# A nanobody against a bacterial ACB domain

A helical tyrosine, able both to pack and to hydrogen-bond, lay amid leucines and lysines on the target, a bacterial ACB domain-containing protein. Every structure and binding outcome described here was computed, not measured.

Target sequence: MTDINAQFVQAQEDAKQLPERPGNLTLLRLYALYKQAIDGDVHGDKPGFTDIVGKYKYDAWAALKGTAPDAAKQQYVELIEALKSGTAA

Starting nanobody: QWQLVESGGGLVQAGGSLRLSCTASGFEVTKLIVGWYRQTAGNEREWVALIPDPDNINYADSVKGRFTISRDNAKNTVYLQMNSLKPEDTAVYYCTAFKLDIRSDSTIQYWGQGTPVTVSS

In silico complex, binder last:
Amino acid sequence: MTDINAQFVQAQEDAKQLPERPGNLTLLRLYALYKQAIDGDVHGDKPGFTDIVGKYKYDAWAALKGTAPDAAKQQYVELIEALKSGTAA
Amino acid sequence: QWQLVESGGGLVQAGGSLRLSCTASGFEVTKLIVGWYRQTAGNEREWVALIPDPDNINYADSVKGRFTISRDNAKNTVYLQMNSLKPEDTAVYYCTAFKLDIRSDSTIQYWGQGTPVTVSS
């Protein structure tokens, strides 16, 4: 039996050993779930067009506003497990 | 060691066309977000086009309908086809590649050395 925090740490380690690098949209979702889990709801200034990748990262995080940190950890763990089993890309 | 090498820049008359190339070495363009920025004198670099994947291409409003970004995976190369060029398109054009880091706010971003484009009236 492990708590969600231990599962979240393990999932981060598992992410390093995935058989294939996830697609860019899936990487944005993993980023967003990580940020929601660690830093909570989106904050700070939204990047503009001069930092378009930062804008994508901010928007992905903002879409998770209101998600509890432990729920974000659970969703992160589930996404990593899906990537490991090949049921997500 | 890895690098991005731009080519195809030059002098062209307004209304003309150029095709810029960005060839990567040391990594696969299919596993990164690749795009083009440009910089005019005295200004910050501005985004032009981005190809996260072939089905999710994005352009700055100022170039929509005139510029097309594409990728040739076999040549590990990204292209920017620039049509109907205007003097306002005069800039140094930079290829860039982004590697997303899911554990940090920073994105590792790599730049080519730039290829100058001058559009004369």

That tyrosine was target Y31. Numbering runs sequentially along each chain, not by an antibody scheme. Each candidate carried swaps in the incumbent, the best binder so far.

## The CDR loops and the target helices

The starting binder had no reliable docking pose, so its contacts were unknown. The first candidate was I33T+I102W, in CDR1 and CDR3. The predicted verdict was reduced binding. Its pose was also uncertain, and neither swap could be singled out.

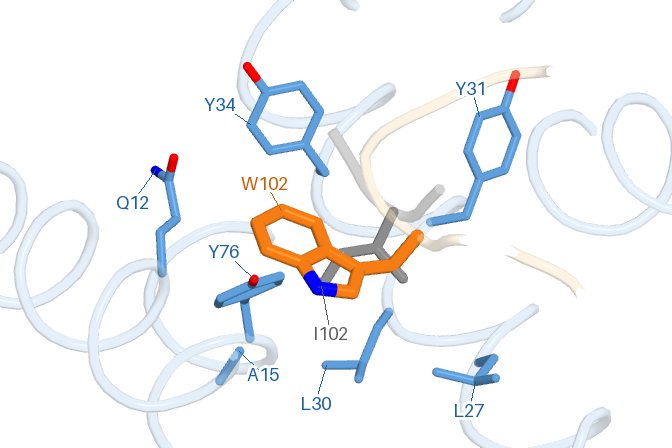
I102W is shown near target L27, L30 and Y31, with the old side chain gray, the new one orange and target residues blue. Dashes in these pictures mark polar contacts in a single prediction; the discussion ignores those that don't recur across predictions.

F98L replaced a CDR3 aromatic ring with a smaller aliphatic group. Modelled binding strength seemed level with the incumbent's. No dependable pose emerged.

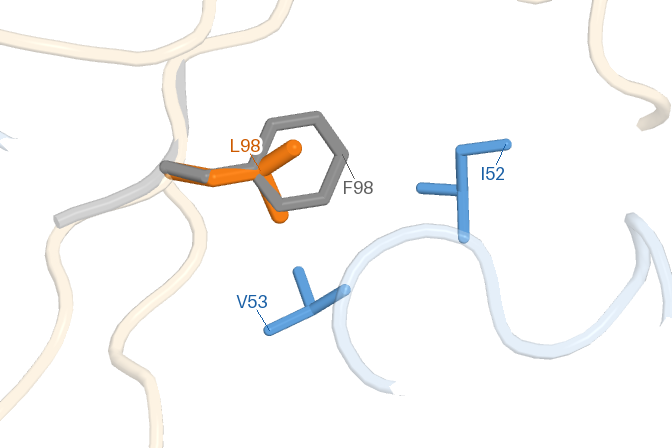
F98L is shown near target I52 and V53, with the old binder laid onto the new pose.

L100N made a hydrophobic CDR3 position polar. The computed call was worse. Lost hydrophobic surface may have mattered, but no trustworthy pose showed it.

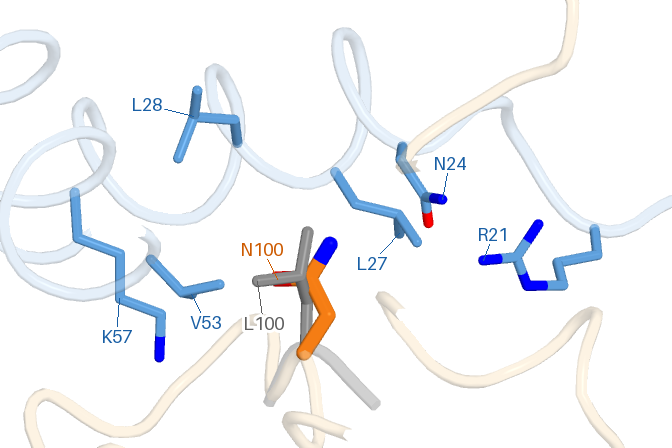
L100N is shown near target R21, L27 and L28.

R103L removed a positive charge from CDR3. This variant was expected to roughly keep the incumbent's affinity. The leucine rested against target K16, to no evident advantage.

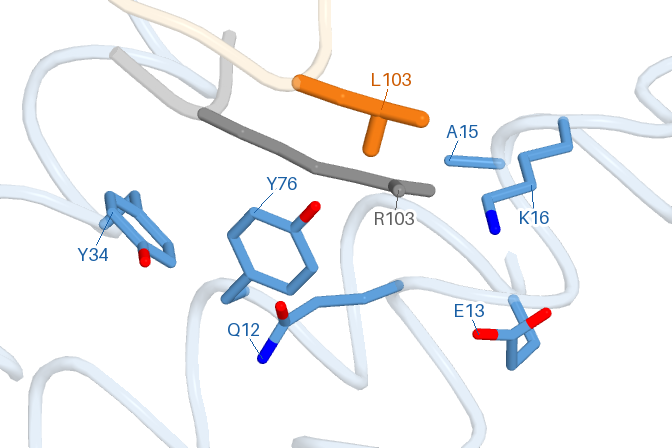
R103L is shown near target Q12, A15 and K16.

D101S removed a negative charge from the same loop, giving a binder predicted to be about equivalent. The serine only grazed target L27.

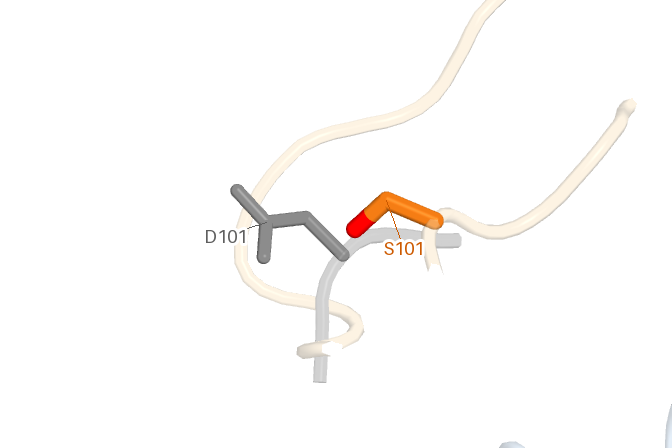
D101S is shown with no target residue close enough to draw.

L50M+F98R put methionine in CDR2 and arginine in CDR3. Together they appeared to disfavor modelled binding. The pose remained unresolved and offered no explanation, and the starting design was still the incumbent.

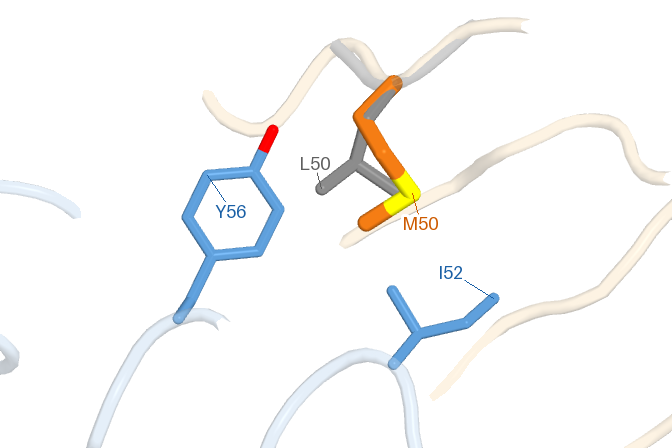
L50M is shown near target I52 and Y56, with the old binder laid onto the new pose.

## Around target K16, R21 and N24

L32A shortened a CDR1 side chain whose contacts were unknown. The predicted verdict was improved binding, and this candidate became the incumbent. In the pose that now emerged, the backbone of binder A32 hydrogen-bonded to target N24. A backbone bond needs no particular side chain, so the smaller residue may simply have let the loop settle.

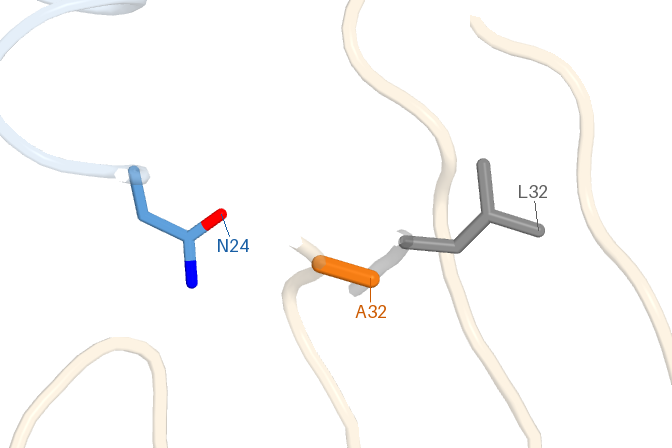
L32A is shown beside target N24.

K99Q+R103Y changed a CDR3 lysine that lay against target R21 and an arginine that pressed on the like-charged target K16. Computed binding strength seemed level with the incumbent's, and the pair was not kept. Binder Q99 only brushed R21, while Y103 contacted target Q12 and K16 and hydrogen-bonded to the Q12 backbone. The backbone of binder S106 also bonded to target K57. Gains and losses may have cancelled.

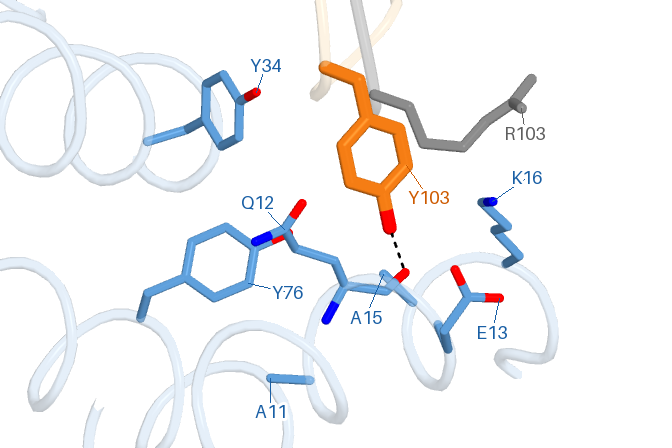
R103Y is shown near target Q12, K16 and Y34.

K99W put a bulky ring in place of that same lysine beside target R21. The computed call was worse. The pose became unreliable again, perhaps because tryptophan could not fit where a slender, flexible chain had.

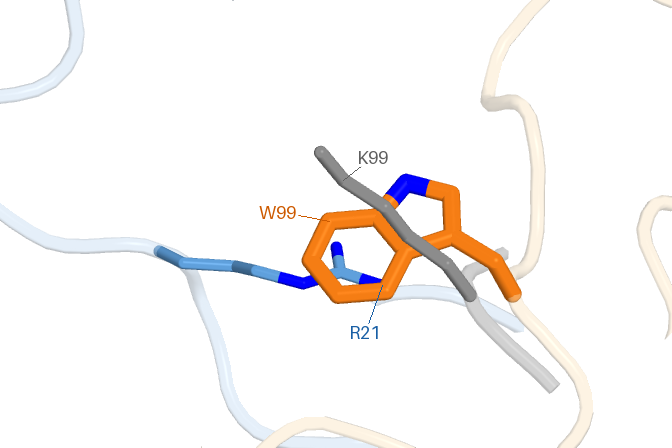
K99W is shown beside target R21.

## The leucine patch and target Y56

N58D altered a CDR2 residue that touched and hydrogen-bonded to target Y56. The variant was expected to keep about the same affinity and was set aside. Aspartate preserved both interactions, suggesting that either an amide or a carboxylate could partner the tyrosine.

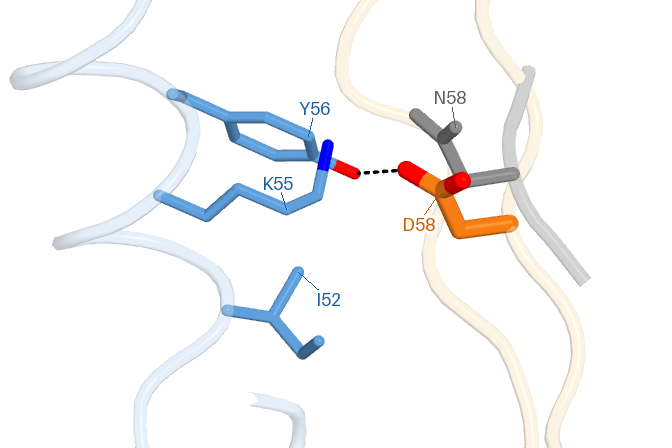
N58D is shown near target I52, K55 and Y56.

P52L+I102P took a proline out of CDR2 and put one into CDR3. Binder P52 had touched target Y56 and bonded through its backbone to N24, while binder I102 had lain against target A15, L27 and L30. The result was a greatly improved binder in the predictions, and the new incumbent.

Binder L52 kept the proline's contacts and added packing against target N24, L25 and L28. Binder P102 gave up A15, retained L27 and L30, and gained a backbone hydrogen bond to target Y76. Binder L100, R103 and D105 also gained packing against target K57, A15 and K35, respectively. Leucine plausibly covered more hydrophobic surface while proline steadied CDR3, but neither swap was tested alone.

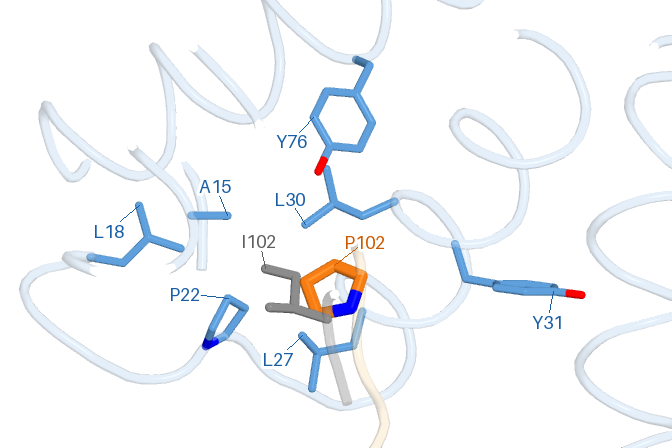
I102P is shown near target L27, L30 and Y76.

D53Y enlarged the neighboring CDR2 residue, which touched target L25. Taken on its own, it appeared to disfavor predicted binding. Tyrosine still touched L25, and binder W47 reached target F49, but binder L52 lost L25 and binder L100 lost target K57. The ring may have crowded L52 away from its partner.

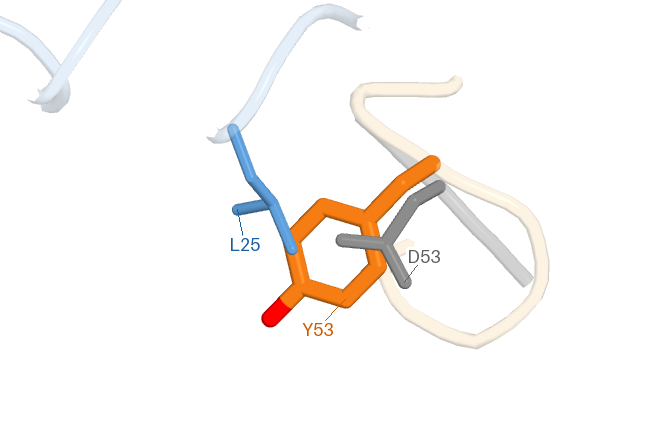
D53Y is shown beside target L25.

## Polar contacts at target Y31, K35 and R21

D105Y+S106P changed adjacent CDR3 residues. Binder D105 had hydrogen-bonded to target Y31, packed and formed a salt bridge with K35, and bonded through its backbone to K57, though it lay near the like-charged target D39. Binder S106 had only grazed K57. The predicted verdict was reduced binding. Y105 merely brushed K57, P106 made no lasting contact, and packing shifted elsewhere in CDR3. Losing the aspartate's polar bonds was a likely cause, although the proline may have contributed.

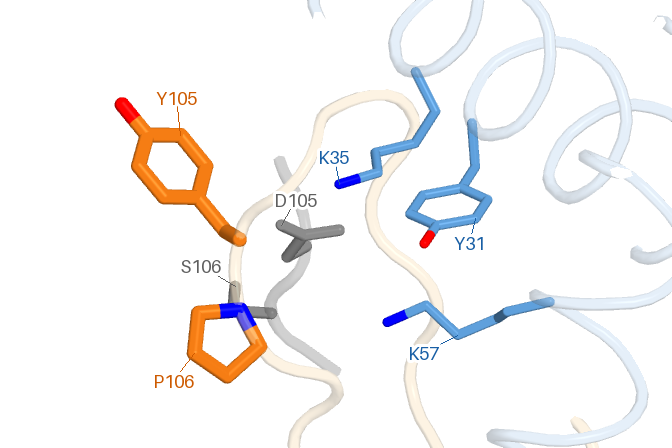
D105Y+S106P is shown near target Y31, K35 and K57.

D101I replaced a CDR3 aspartate that scarcely reached target Y31. Modelled binding strength seemed level with that of the incumbent, which stayed. Isoleucine found no steady partner. Nearby, the binder backbone lost its bond from P102 to target Y76 and gained one from S106 to target K57. As with serine earlier, the side chain here seemed to matter little.

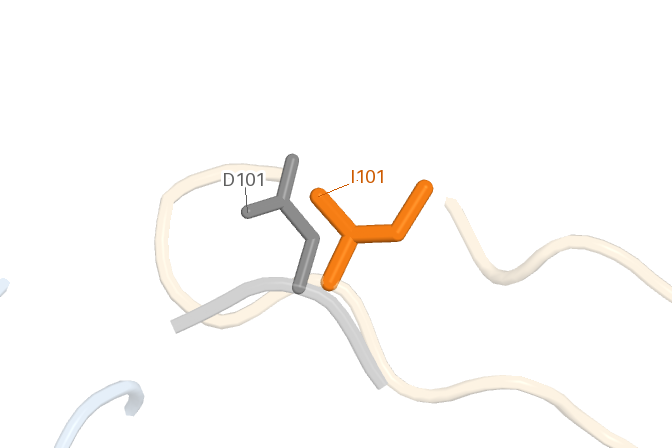
D101I is shown with no target residue within drawing distance.

K31Q changed a CDR1 lysine that lay against target R21 and hydrogen-bonded to it through both backbone and side chain. The computed call was worse. Glutamine kept the packing and its own backbone bond but lost the side-chain bond to the R21 backbone, and some CDR3 packing also disappeared. Lysine's longer reach and charged tip probably suited that backbone better.

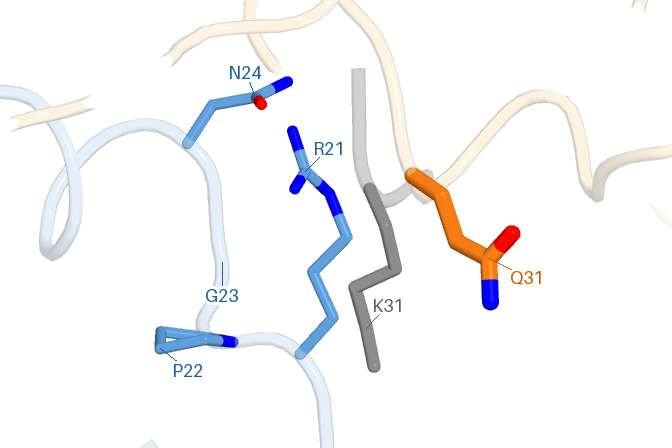
K31Q is shown near target R21, P22, G23 and N24.

## CDR3 along target Q12, Y34 and K35

R103T shortened the arginine that lay against target Q12, A15 and the like-charged K16. This variant was expected to gain affinity and became the incumbent. Threonine kept the Q12 contact, left A15 and K16, and made a backbone hydrogen bond to target Y34. Relief of repulsion was probably only part of the reason, since uncharged leucine and tyrosine (the latter alongside K99Q) had brought no gain in earlier backgrounds. A small side chain may have let the backbone approach Y34.

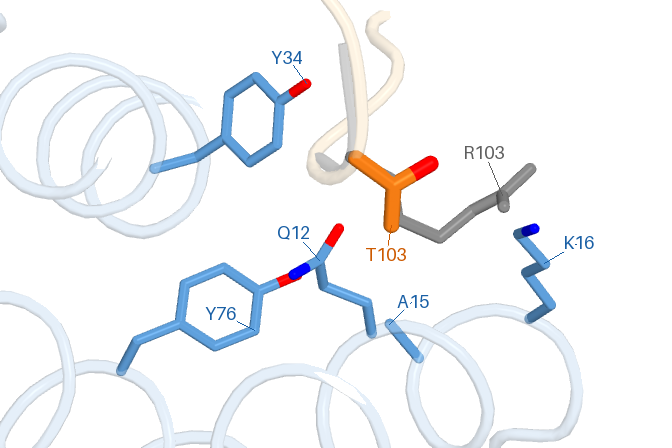
R103T is shown near target Q12, K16 and Y34.

D105Y, now alone, replaced the aspartate that bonded to target Y31, K35 and K57. The predicted verdict was a severely impaired binder. Tyrosine kept the backbone bond to K57, packed against target L30, Y31 and Y34, and hydrogen-bonded to Y76. However, the K35 salt bridge and Y31 hydrogen bond vanished, as did the bond from binder P102 to Y76 and the packing of binder K31 and T103 against target R21 and Q12. New aromatic packing apparently could not repay the loss of well-matched polar partners.

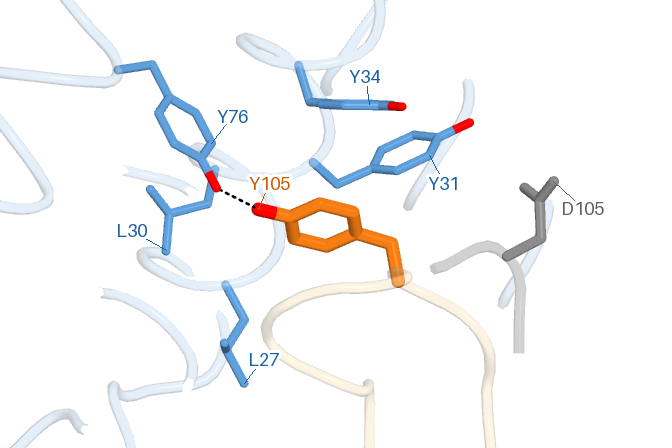
D105Y is shown near target L30, Y31, Y34 and Y76, with the old binder laid onto the new pose.

N58D+D105P changed the asparagine bonded to target Y56 and the aspartate bridging target Y31 and K35. Together the swaps appeared to disfavor computed binding. Binder D58 held on to Y56, but P105 retained only the backbone bond to target K57, and binder L52, K99 and L100 each lost some packing. Because N58D alone had been neutral earlier, D105P was the likelier cause.

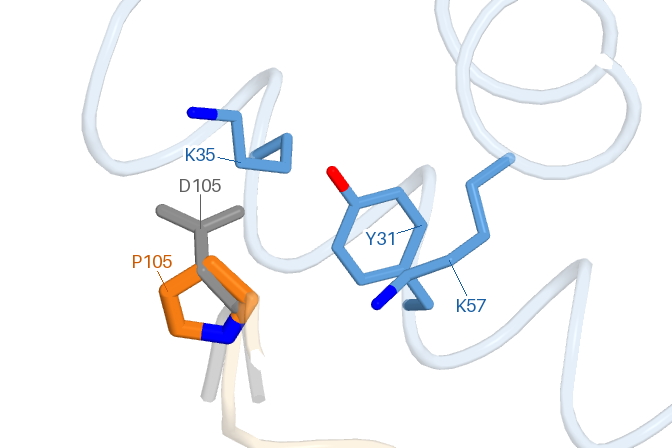
D105P is shown near target Y31, K35 and K57.

## The whole interface

The best design was L32A+P52L+I102P+R103T. It had a confidently modelled interface and was predicted to bind far better than the start.

Final sequence: QWQLVESGGGLVQAGGSLRLSCTASGFEVTKAIVGWYRQTAGNEREWVALILDPDNINYADSVKGRFTISRDNAKNTVYLQMNSLKPEDTAVYYCTAFKLDPTSDSTIQYWGQGTPVTVSS

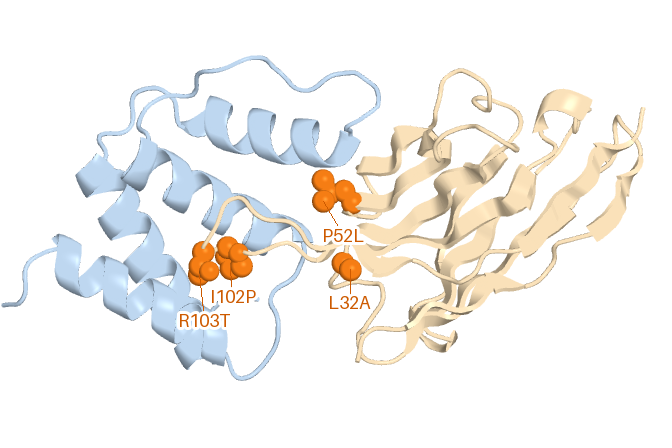
The final complex is shown with the target pale blue, the binder pale orange and the side chains that differ from the start as orange spheres.

The predictions favored a binder that combined hydrophobic cover with specific polar bonds. Binder L52, L100 and P102 covered the patch formed by target L25, L27, L28 and L30, while binder I33, W47, L50 and F98 met the patch at target I52, V53 and Y56. The preferred polar anchors were aspartate at binder position 105, facing target Y31 and K35, and lysine at 31, facing the target R21 backbone. Small residues were favored at binder positions 32 and 103, where the backbone bonded to target N24 and Y34. Binder positions 58 and 101 tolerated the single swaps tried.

The predictions argued against bulky aromatics at binder positions 53, 99 and 105, against asparagine at 100 or glutamine at 31, and above all against trading the polar bonds of D105 for more packing.